The target is a DUF3168 domain-containing protein from Bifidobacterium.

Target sequence: MTPSFPGADPSDMLFRLLSAALPGVDVGWDMPSGDGPKCLIILSPGTCPTPITQHMTVSLSCYATQPDGSCDWVAAAGMFSDGVRALLSHRKTRPLVDAAIQSGPIRRHDGQLGIDYAYGEVLLTVATR

Starting nanobody (VHH), numbered sequentially along the chain: EVQLVESGGGLVQAGGSLRLSCAASGFTVSSHPTTWYRQAPGKEREWVAAIQASGTTNYADSVKGRFTISRDNSKNTVYLQMNSLKPEDTAVYYCNVVMIYDNGELDTYWGQGTQVTVSS

Backbone model:
Amino acid sequence: MTPSFPGADPSDMLFRLLSAALPGVDVGWDMPSGDGPKCLIILSPGTCPTPITQHMTVSLSCYATQPDGSCDWVAAAGMFSDGVRALLSHRKTRPLVDAAIQSGPIRRHDGQLGIDYAYGEVLLTVATR
Amino acid sequence: EVQLVESGGGLVQAGGSLRLSCAASGFTVSSHPTTWYRQAPGKEREWVAAIQASGTTNYADSVKGRFTISRDNSKNTVYLQMNSLKPEDTAVYYCNVVMIYDNGELDTYWGQGTQVTVSS
């Protein structure tokens, strides 16, 4: 839940869109428990470049494992790409007025889980009203 | 109009194999994720496997290593190859797509289902 942004809150739209693009993946704002594929989303507020828009950054952290528990990089990077593709294809869907990739997929290591994951960021422009 | 038609179900002995097909029309299987679910009598519908637009596959823990989801883009068809079948796999199997429209609306489409029965 991210109700503190001065622009319209895109959280519900982002969750619905990413969940539809990533069936069988546990998409959420908090790290999911369990061993299945996961996509952690974090919204960060940014500047207001005009009186009626705000920049926000959404990061995607995508986790997938082989049957032996090791990282499945192809699957993790694929999840990232599918999520970004969905966001960019809907970059004009309310409350978004634009979306552009900033980074990724970058291979990172999660020290808590002991596995690598695919990470990247998308810059969103959100209407204030 | 989006339609999904499952086929390939039947009665099989434990340890046997079946291949389910999901023939799609009204969209292309390479552009939208396609998912298999199953529902045993008296139970909630359970996610089984998905193939994403990129071709990446994911599986429920209960079927990993035994089931394989794939697609043939030229036939606009998604498959579920089920090996080493167990009585617990007995269910109606459904394929599913969620269409994401330009205005942000989501519509969910299901096939009619195909019965799989695994005898011990």

All structures and binding changes described here are computed predictions, not laboratory measurements.

## Mutant 1: S30→D and T35→I

Our calculations indicate that S30→D with T35→I strongly disfavors complex formation. In the starting design, these CDR1 residues only graze the target, S30 at R85 and T35 at P23. The mutant has no reliable modelled pose, so contacts cannot show whether the new charge or the bulkier side chain is responsible. The starting design is retained.

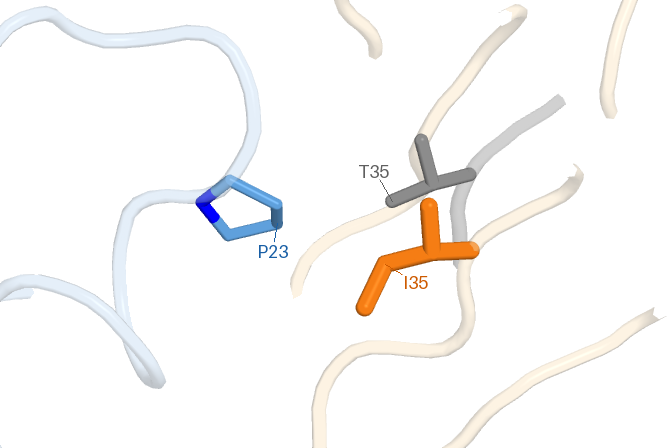
T35→I beside target P23, with the old side chain in gray, the new one in orange and the target's residues in blue. Throughout, dashed lines are the polar contacts of just the one model drawn; the description keeps to bonds found in a majority of the models.

## Mutant 2: A53→I and Y101→R

The model says that A53→I with Y101→R strengthens the interface. In CDR2, A53 hardly reaches target D82 and R85, whereas isoleucine rests against R85, whose long aliphatic stem can support a nonpolar neighbor. In CDR3, Y101 makes a backbone hydrogen bond to target H90, which R101 only brushes. Binder V98 and L106 also lose packing against target A20 and R16, respectively. The new packing at position 53 is a plausible source of the gain, although neither mutation is tested alone. Both are carried forward.

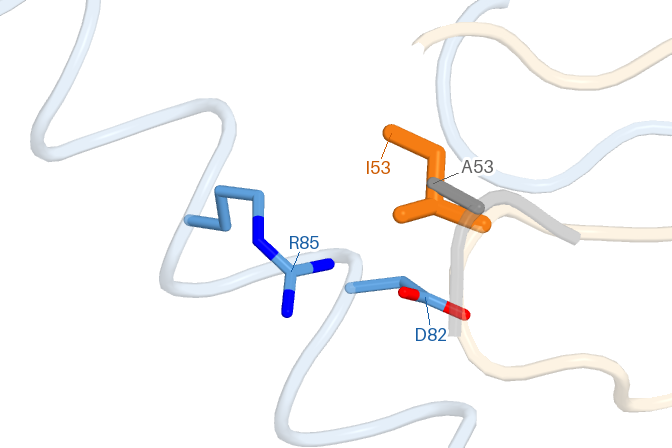
A53→I with target D82 and R85.

## Mutant 3: S54→Y and I100→V

S54→Y with I100→V appears, in the prediction, to impair binding severely relative to the best design so far. S54 in CDR2 hydrogen-bonds to target D82 through its side chain and backbone. Tyrosine gives up these bonds and lies against target S81 instead. In CDR3, the shorter V100 keeps the contacts of I100 with target L17 and H90 but no longer reaches A20. Losing the polar attachment to D82 seems the more serious change, and neither mutation is kept.

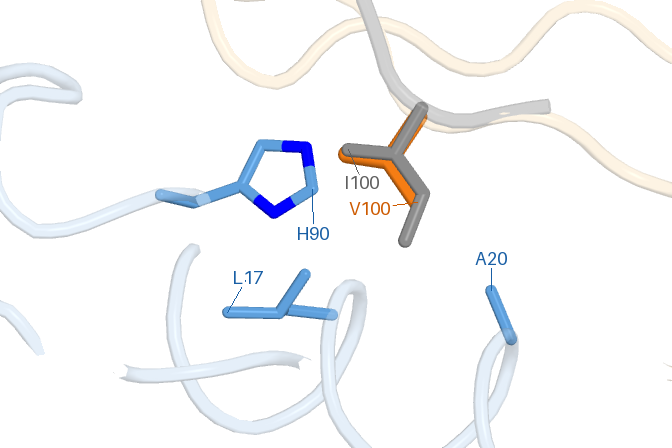
I100→V with target L17, A20 and H90.

## Mutant 4: S54→G and V98→I

The predicted affinity of the S54→G, V98→I mutant probably sinks below that of the best design so far. Glycine preserves the backbone hydrogen bond to target D82 but has no hydroxyl to offer the carboxylate. In CDR3, I98 makes as little contact with target A20 as valine does. The missing hydroxyl is therefore the likelier cause, and the pair is discarded.

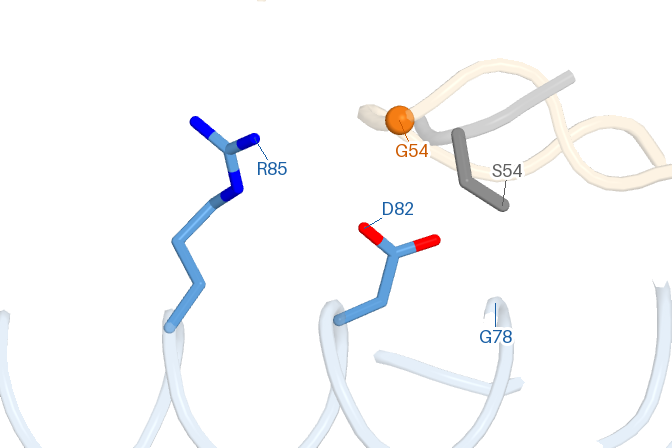
S54→G with target G78, D82 and R85.

## Mutant 5: T56→R and G104→V

On the computed evidence, T56→R with G104→V leaves the nanobody less able to bind. R56 in CDR2 extends threonine's contact with target A75 to G78. In CDR3, G104 only skims target T93, whereas valine packs against M13, L17 and T93 and forms a backbone hydrogen bond to R16. Binder Q52 and L106 also gain contacts.

However, binder I53 loses its packing on target R85, and binder S54 and I100 lose their backbone bonds to target D82 and H90. The larger side chains may shift the binder enough to trade established contacts for less useful ones. Neither mutation is retained.

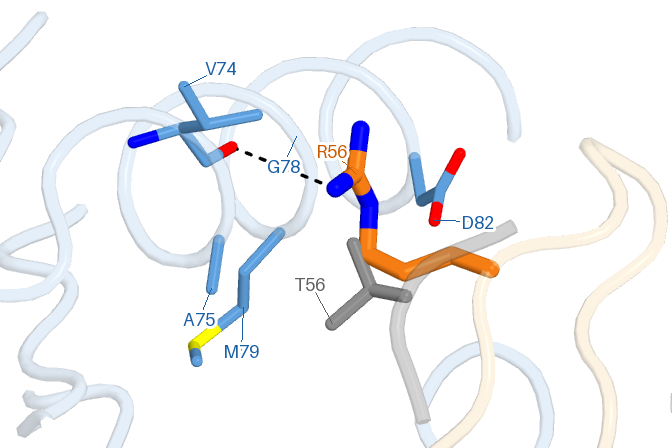
T56→R with target V74, A75, G78, M79 and D82.

## Mutant 6: Q52→F and T56→D

If Q52→F and T56→D are introduced, the predicted result is weaker binding. In CDR2, F52 broadens glutamine's contact with target L22 to include P23 and D82. D56, however, gives up the packing on target A75 and brings a negative charge close to target D82, which probably repels it. Binder W47, N58 and V98 gain contacts, while I100 and D102 lose backbone bonds to target H90 and T93, and I100 leaves target A20. The best design so far is unchanged.

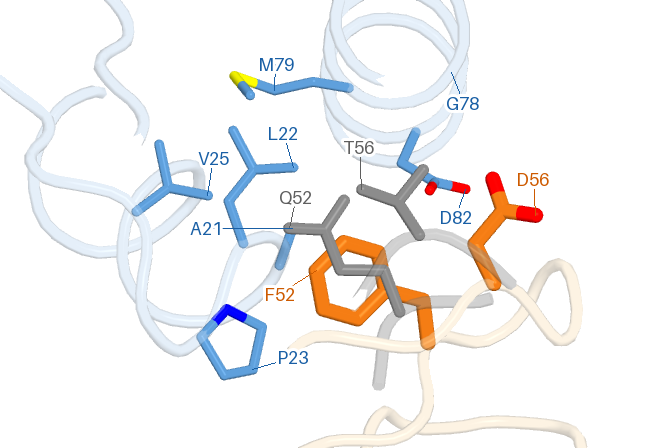
Q52→F and T56→D with target A21, L22, P23, V25, G78, M79 and D82.

## Mutant 7: V98→P

Our calculations indicate that V98→P disfavors complex formation. Proline sits more closely against target A20 than valine does, and binder I100 gains packing on target R16, so the contacts do not explain the decline. Proline lacks an amide hydrogen and restricts the backbone, which may be unfavorable at the base of CDR3. The mutation is dropped.

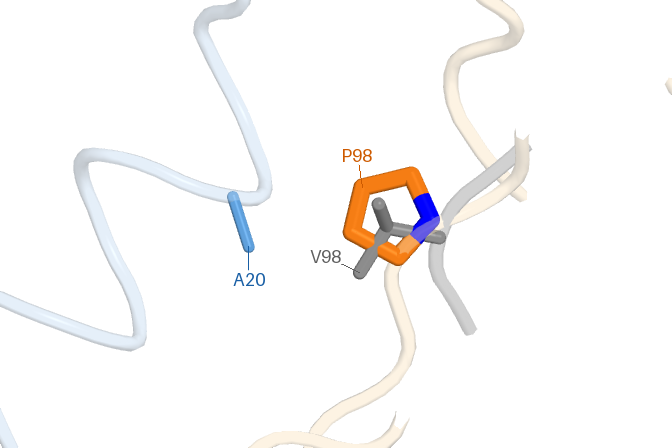
V98→P with target A20.

## Mutant 8: T56→V

According to the model, T56→V strengthens the interface. Valine has nearly the shape of threonine, with a methyl in place of the hydroxyl. It keeps the contact with target A75 and adds G78, while binder L106 regains its packing on target R16. These small helical residues of the target offer no polar side chain, so a compact hydrophobic partner probably suits them better than threonine or the charged residues tried earlier. V56 joins the best design so far.

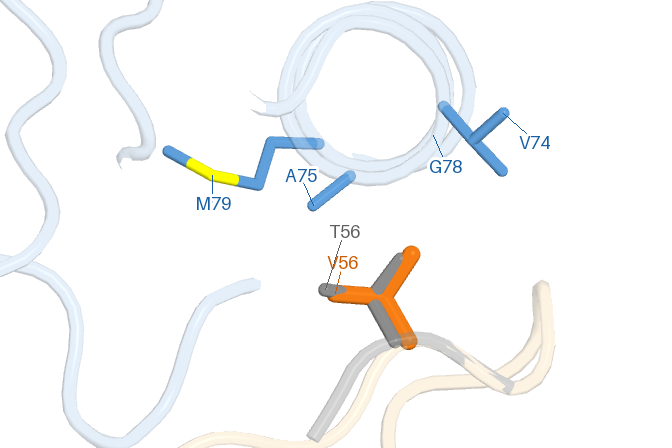
T56→V with target V74, A75, G78 and M79.

## Mutant 9: Q52→T and V98→L

Q52→T with V98→L appears to improve predicted binding. In the best design so far, Q52 packs against target L22 and D82 and hydrogen-bonds to D82. Threonine keeps only the hydrogen bond, and L98 rests on target A20 as valine does.

The gains lie in neighboring CDR2 residues: S54 bonds to the backbone of target G78, V56 reaches target M79, and N58 packs on target G24. The shorter residue at 52 may let the loop settle closer, but its effect cannot be separated from that of L98. Both mutations are carried forward.

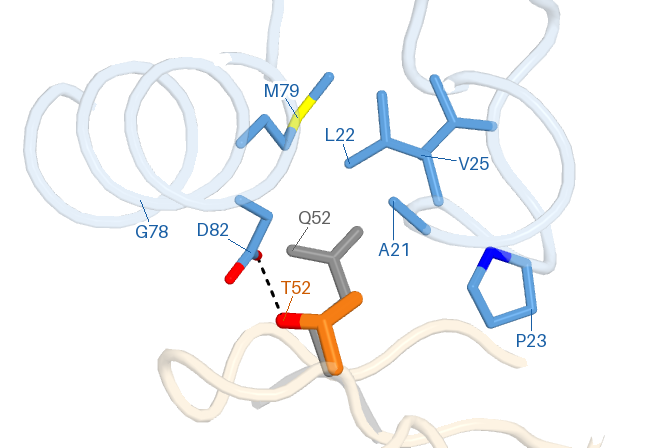
Q52→T with target A21, L22, P23, V25, G78, M79 and D82.

## Mutant 10: A50→L and T52→H

With A50→L and T52→H, predicted affinity probably falls far below that of the best design so far. A50 in CDR2 lies against P23 in a target loop, and T52 hydrogen-bonds to target D82. The mutant cannot be placed on the target with confidence. Leucine may crowd P23, or histidine may fail to replace the threonine bond, but no reliable contacts are available to decide. Both mutations are rejected.

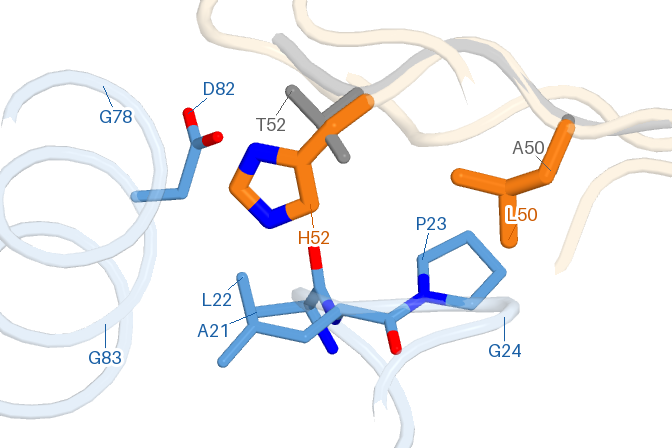
T52→H and A50→L, laid onto the earlier design's pose, with target A21, L22, P23, G24, G78, D82 and G83.

## Mutant 11: A50→L and G104→E

A50→L with G104→E is expected to leave the nanobody much less able to bind. The mutations alter the packing partner of target P23 and add a charge where G104 makes a backbone bond to target R16. Again, no dependable pose emerges. Leucine at 50 is shared with the previous mutant, which suggests limited room beside P23, although glutamate may also contribute. Neither is kept.

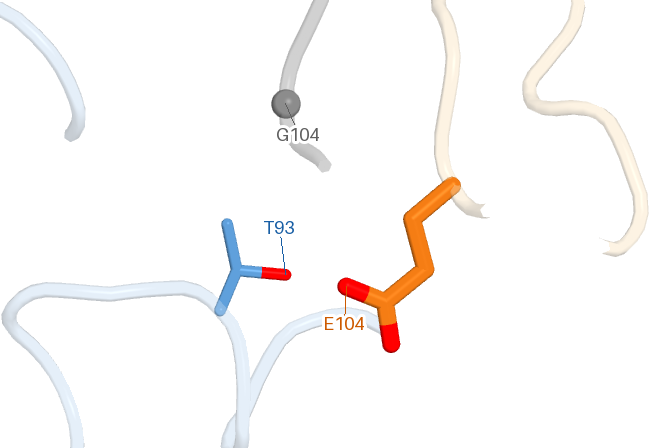
G104→E, laid onto the earlier design's pose, with target T93.

## Mutant 12: S54→L

If S54→L is introduced, the computed verdict is a large impairment. Leucine keeps the backbone bond to target D82 and packs against S81 and D82, but loses serine's side-chain bond to D82 and its bond and packing with target G78. Neighboring binder V56 also loses contact with target A75 and M79. This single mutation agrees with the tyrosine and glycine results: the site seems to need a side chain that is both small and able to donate a hydrogen bond. Serine stays.

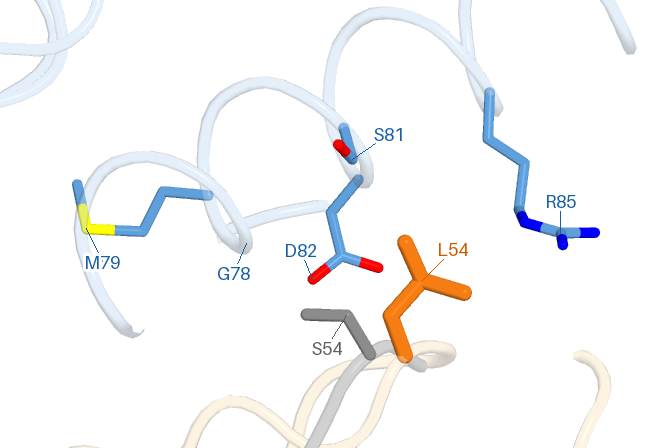
S54→L with target G78, M79, S81, D82 and R85.

## Mutant 13: P33→Q and T52→H

Our calculations indicate that P33→Q with T52→H strongly disfavors complex formation. P33 in CDR1 provides a rigid, nonpolar surface against target A21 and P23, while T52 bonds to target D82. The mutant's pose is too uncertain to interpret. Histidine at 52 now accompanies a large decline with different partners, but the flexible, polar glutamine could also be responsible. The pair is discarded.

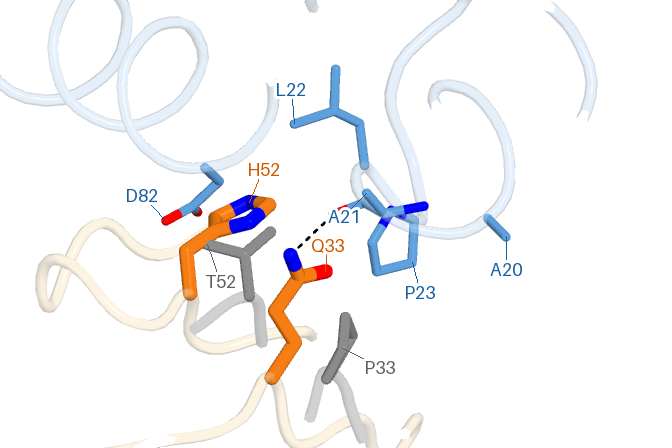
T52→H and P33→Q with target A20, A21, L22, P23 and D82.

## Mutant 14: I53→V and G104→M

The model says that I53→V with G104→M leaves the interface about as strong as before. Valine preserves the packing on target R85. Methionine keeps glycine's backbone bond to target R16 and adds packing against M13, L17 and T93. Valine at 104 reaches the same residues in mutant 5, also without a net gain, suggesting that covering this patch adds little. The best design so far keeps I53 and G104.

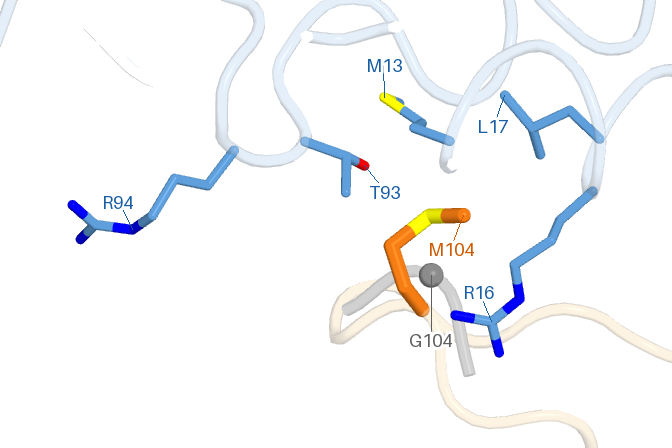
G104→M with target M13, R16, L17, T93 and R94.

## Mutant 15: A50→S and T52→Y

A50→S with T52→Y appears to have little effect on predicted binding. Serine keeps alanine's packing on target P23 and adds a hydrogen bond to its backbone. Tyrosine gives up threonine's bond to target D82, but packs against L22, P23 and D82 and also bonds to the P23 backbone. Binder W47 and N58 gain contact with target P37.

Against this, binder S54 and N58 lose their bonds to the backbones of target G78 and P23, V56 leaves target M79, and binder D61 approaches the like-charged target D35. Gains and losses seem to cancel, showing that position 52 can accommodate a large ring in this context. Neither mutation is adopted.

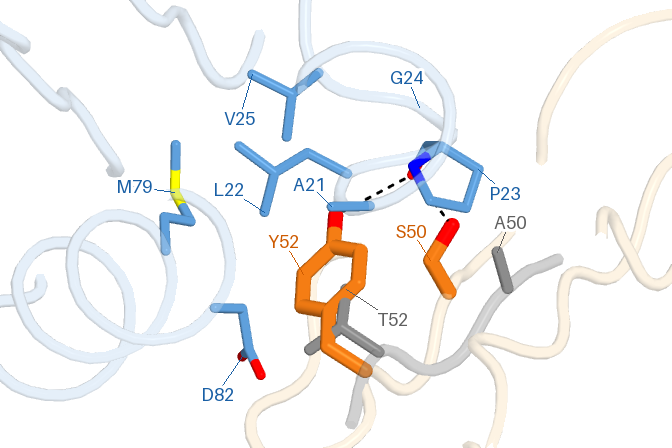
T52→Y and A50→S with target A21, L22, P23, G24, V25, M79 and D82.

## Mutant 16: R101→K

The predicted affinity of the R101→K mutant probably stays level with that of the best design so far. Both side chains are long and positively charged, and both have only glancing contact with target H90, so the exchange likely alters little at the interface. R101 remains.

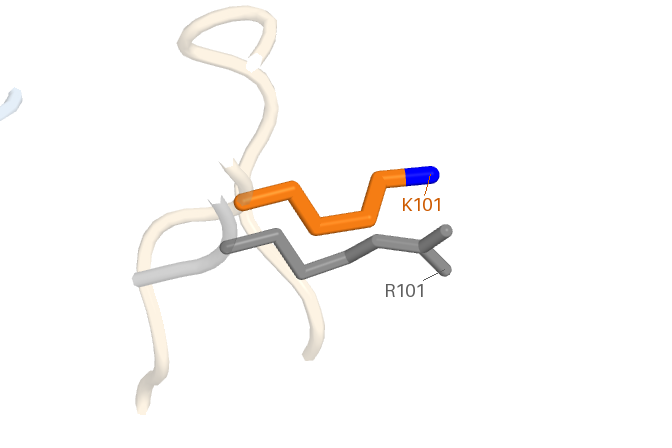
R101→K, with no target residue close enough to be drawn.

## Mutant 17: L98→V and I100→D

L98→V with I100→D is expected to leave the nanobody about as able to bind. V98 retreats from target A20. D100 loses isoleucine's packing on target L17 and A20 and its backbone bond to H90, but still rests against H90 and bonds to it through the side chain. Binder L106 picks up target A20. These new contacts may offset the lost hydrophobic packing, and the mutations are not carried forward.

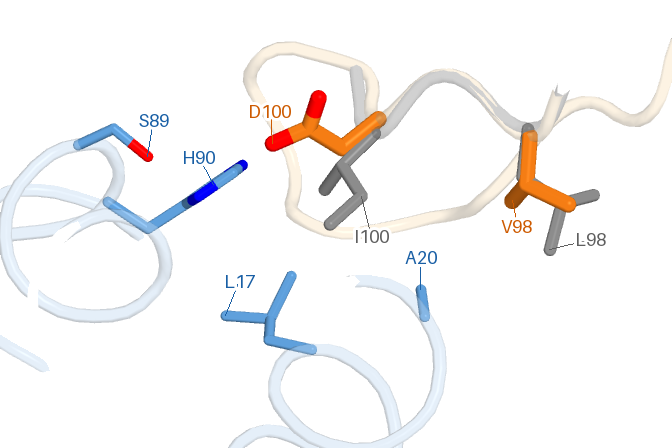
I100→D and L98→V with target L17, A20, S89 and H90.

## Mutant 18: N58→P and I100→L

If N58→P and I100→L are introduced, the prediction is essentially no change in binding. P58 keeps asparagine's packing on target G24 but loses the hydrogen bond to the backbone of target P23. L100 still packs against target L17 and H90, without the A20 contact or the backbone bond to H90. The lost interactions apparently contribute little in this setting. Neither mutation is adopted.

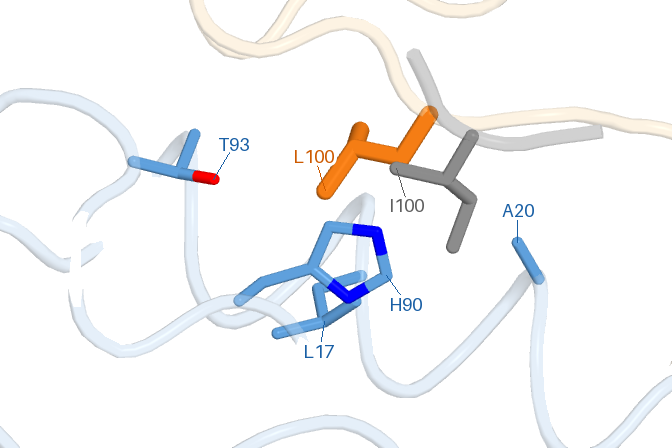
I100→L with target L17, A20, H90 and T93.

## Final design and target preferences

The best design overall is mutant 9, which carries Q52→T, A53→I, T56→V, V98→L and Y101→R. It is predicted to bind far better than the starting nanobody, and its interface is modelled with confidence.

Final sequence: EVQLVESGGGLVQAGGSLRLSCAASGFTVSSHPTTWYRQAPGKEREWVAAITISGVTNYADSVKGRFTISRDNSKNTVYLQMNSLKPEDTAVYYCNVLMIRDNGELDTYWGQGTQVTVSS

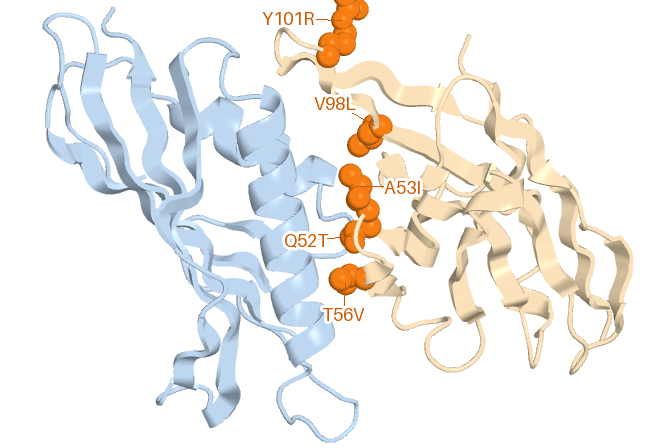
The final complex, with the target in pale blue, the binder in pale orange and the side chains that differ from the start as orange spheres.

The predictions favor a binder whose CDR2 fits closely against the target helix bearing A75, G78, M79, D82 and R85. The clearest preferences are serine at binder position 54, bonding to target D82 and G78, and a compact hydrophobic residue such as valine at 56. Isoleucine or valine at 53 suits target R85. Threonine at 52 adds a hydrogen bond to target D82, although tyrosine is tolerated together with serine at 50.

Around target P23 and G24, the favored arrangement keeps binder P33, framework W47 and a small residue at 50, with asparagine or proline at 58. CDR3 is more permissive. Binder L98 and I100 cover target A20, L17 and H90, L106 rests on target R16, and the backbones of binder D102 and G104 bond to target T93 and R16. Some substitutions at 98, 100, 101 and 104 are tolerated without a predicted gain.

The predictions argue against replacing binder S54 or placing proline at 98. Charged residues at 56, leucine at 50 and histidine at 52 also look best avoided, though each is tested only alongside another mutation. Extra contacts alone are not favored when they come at the expense of the hydrogen bonds to target D82 and the close fit around them.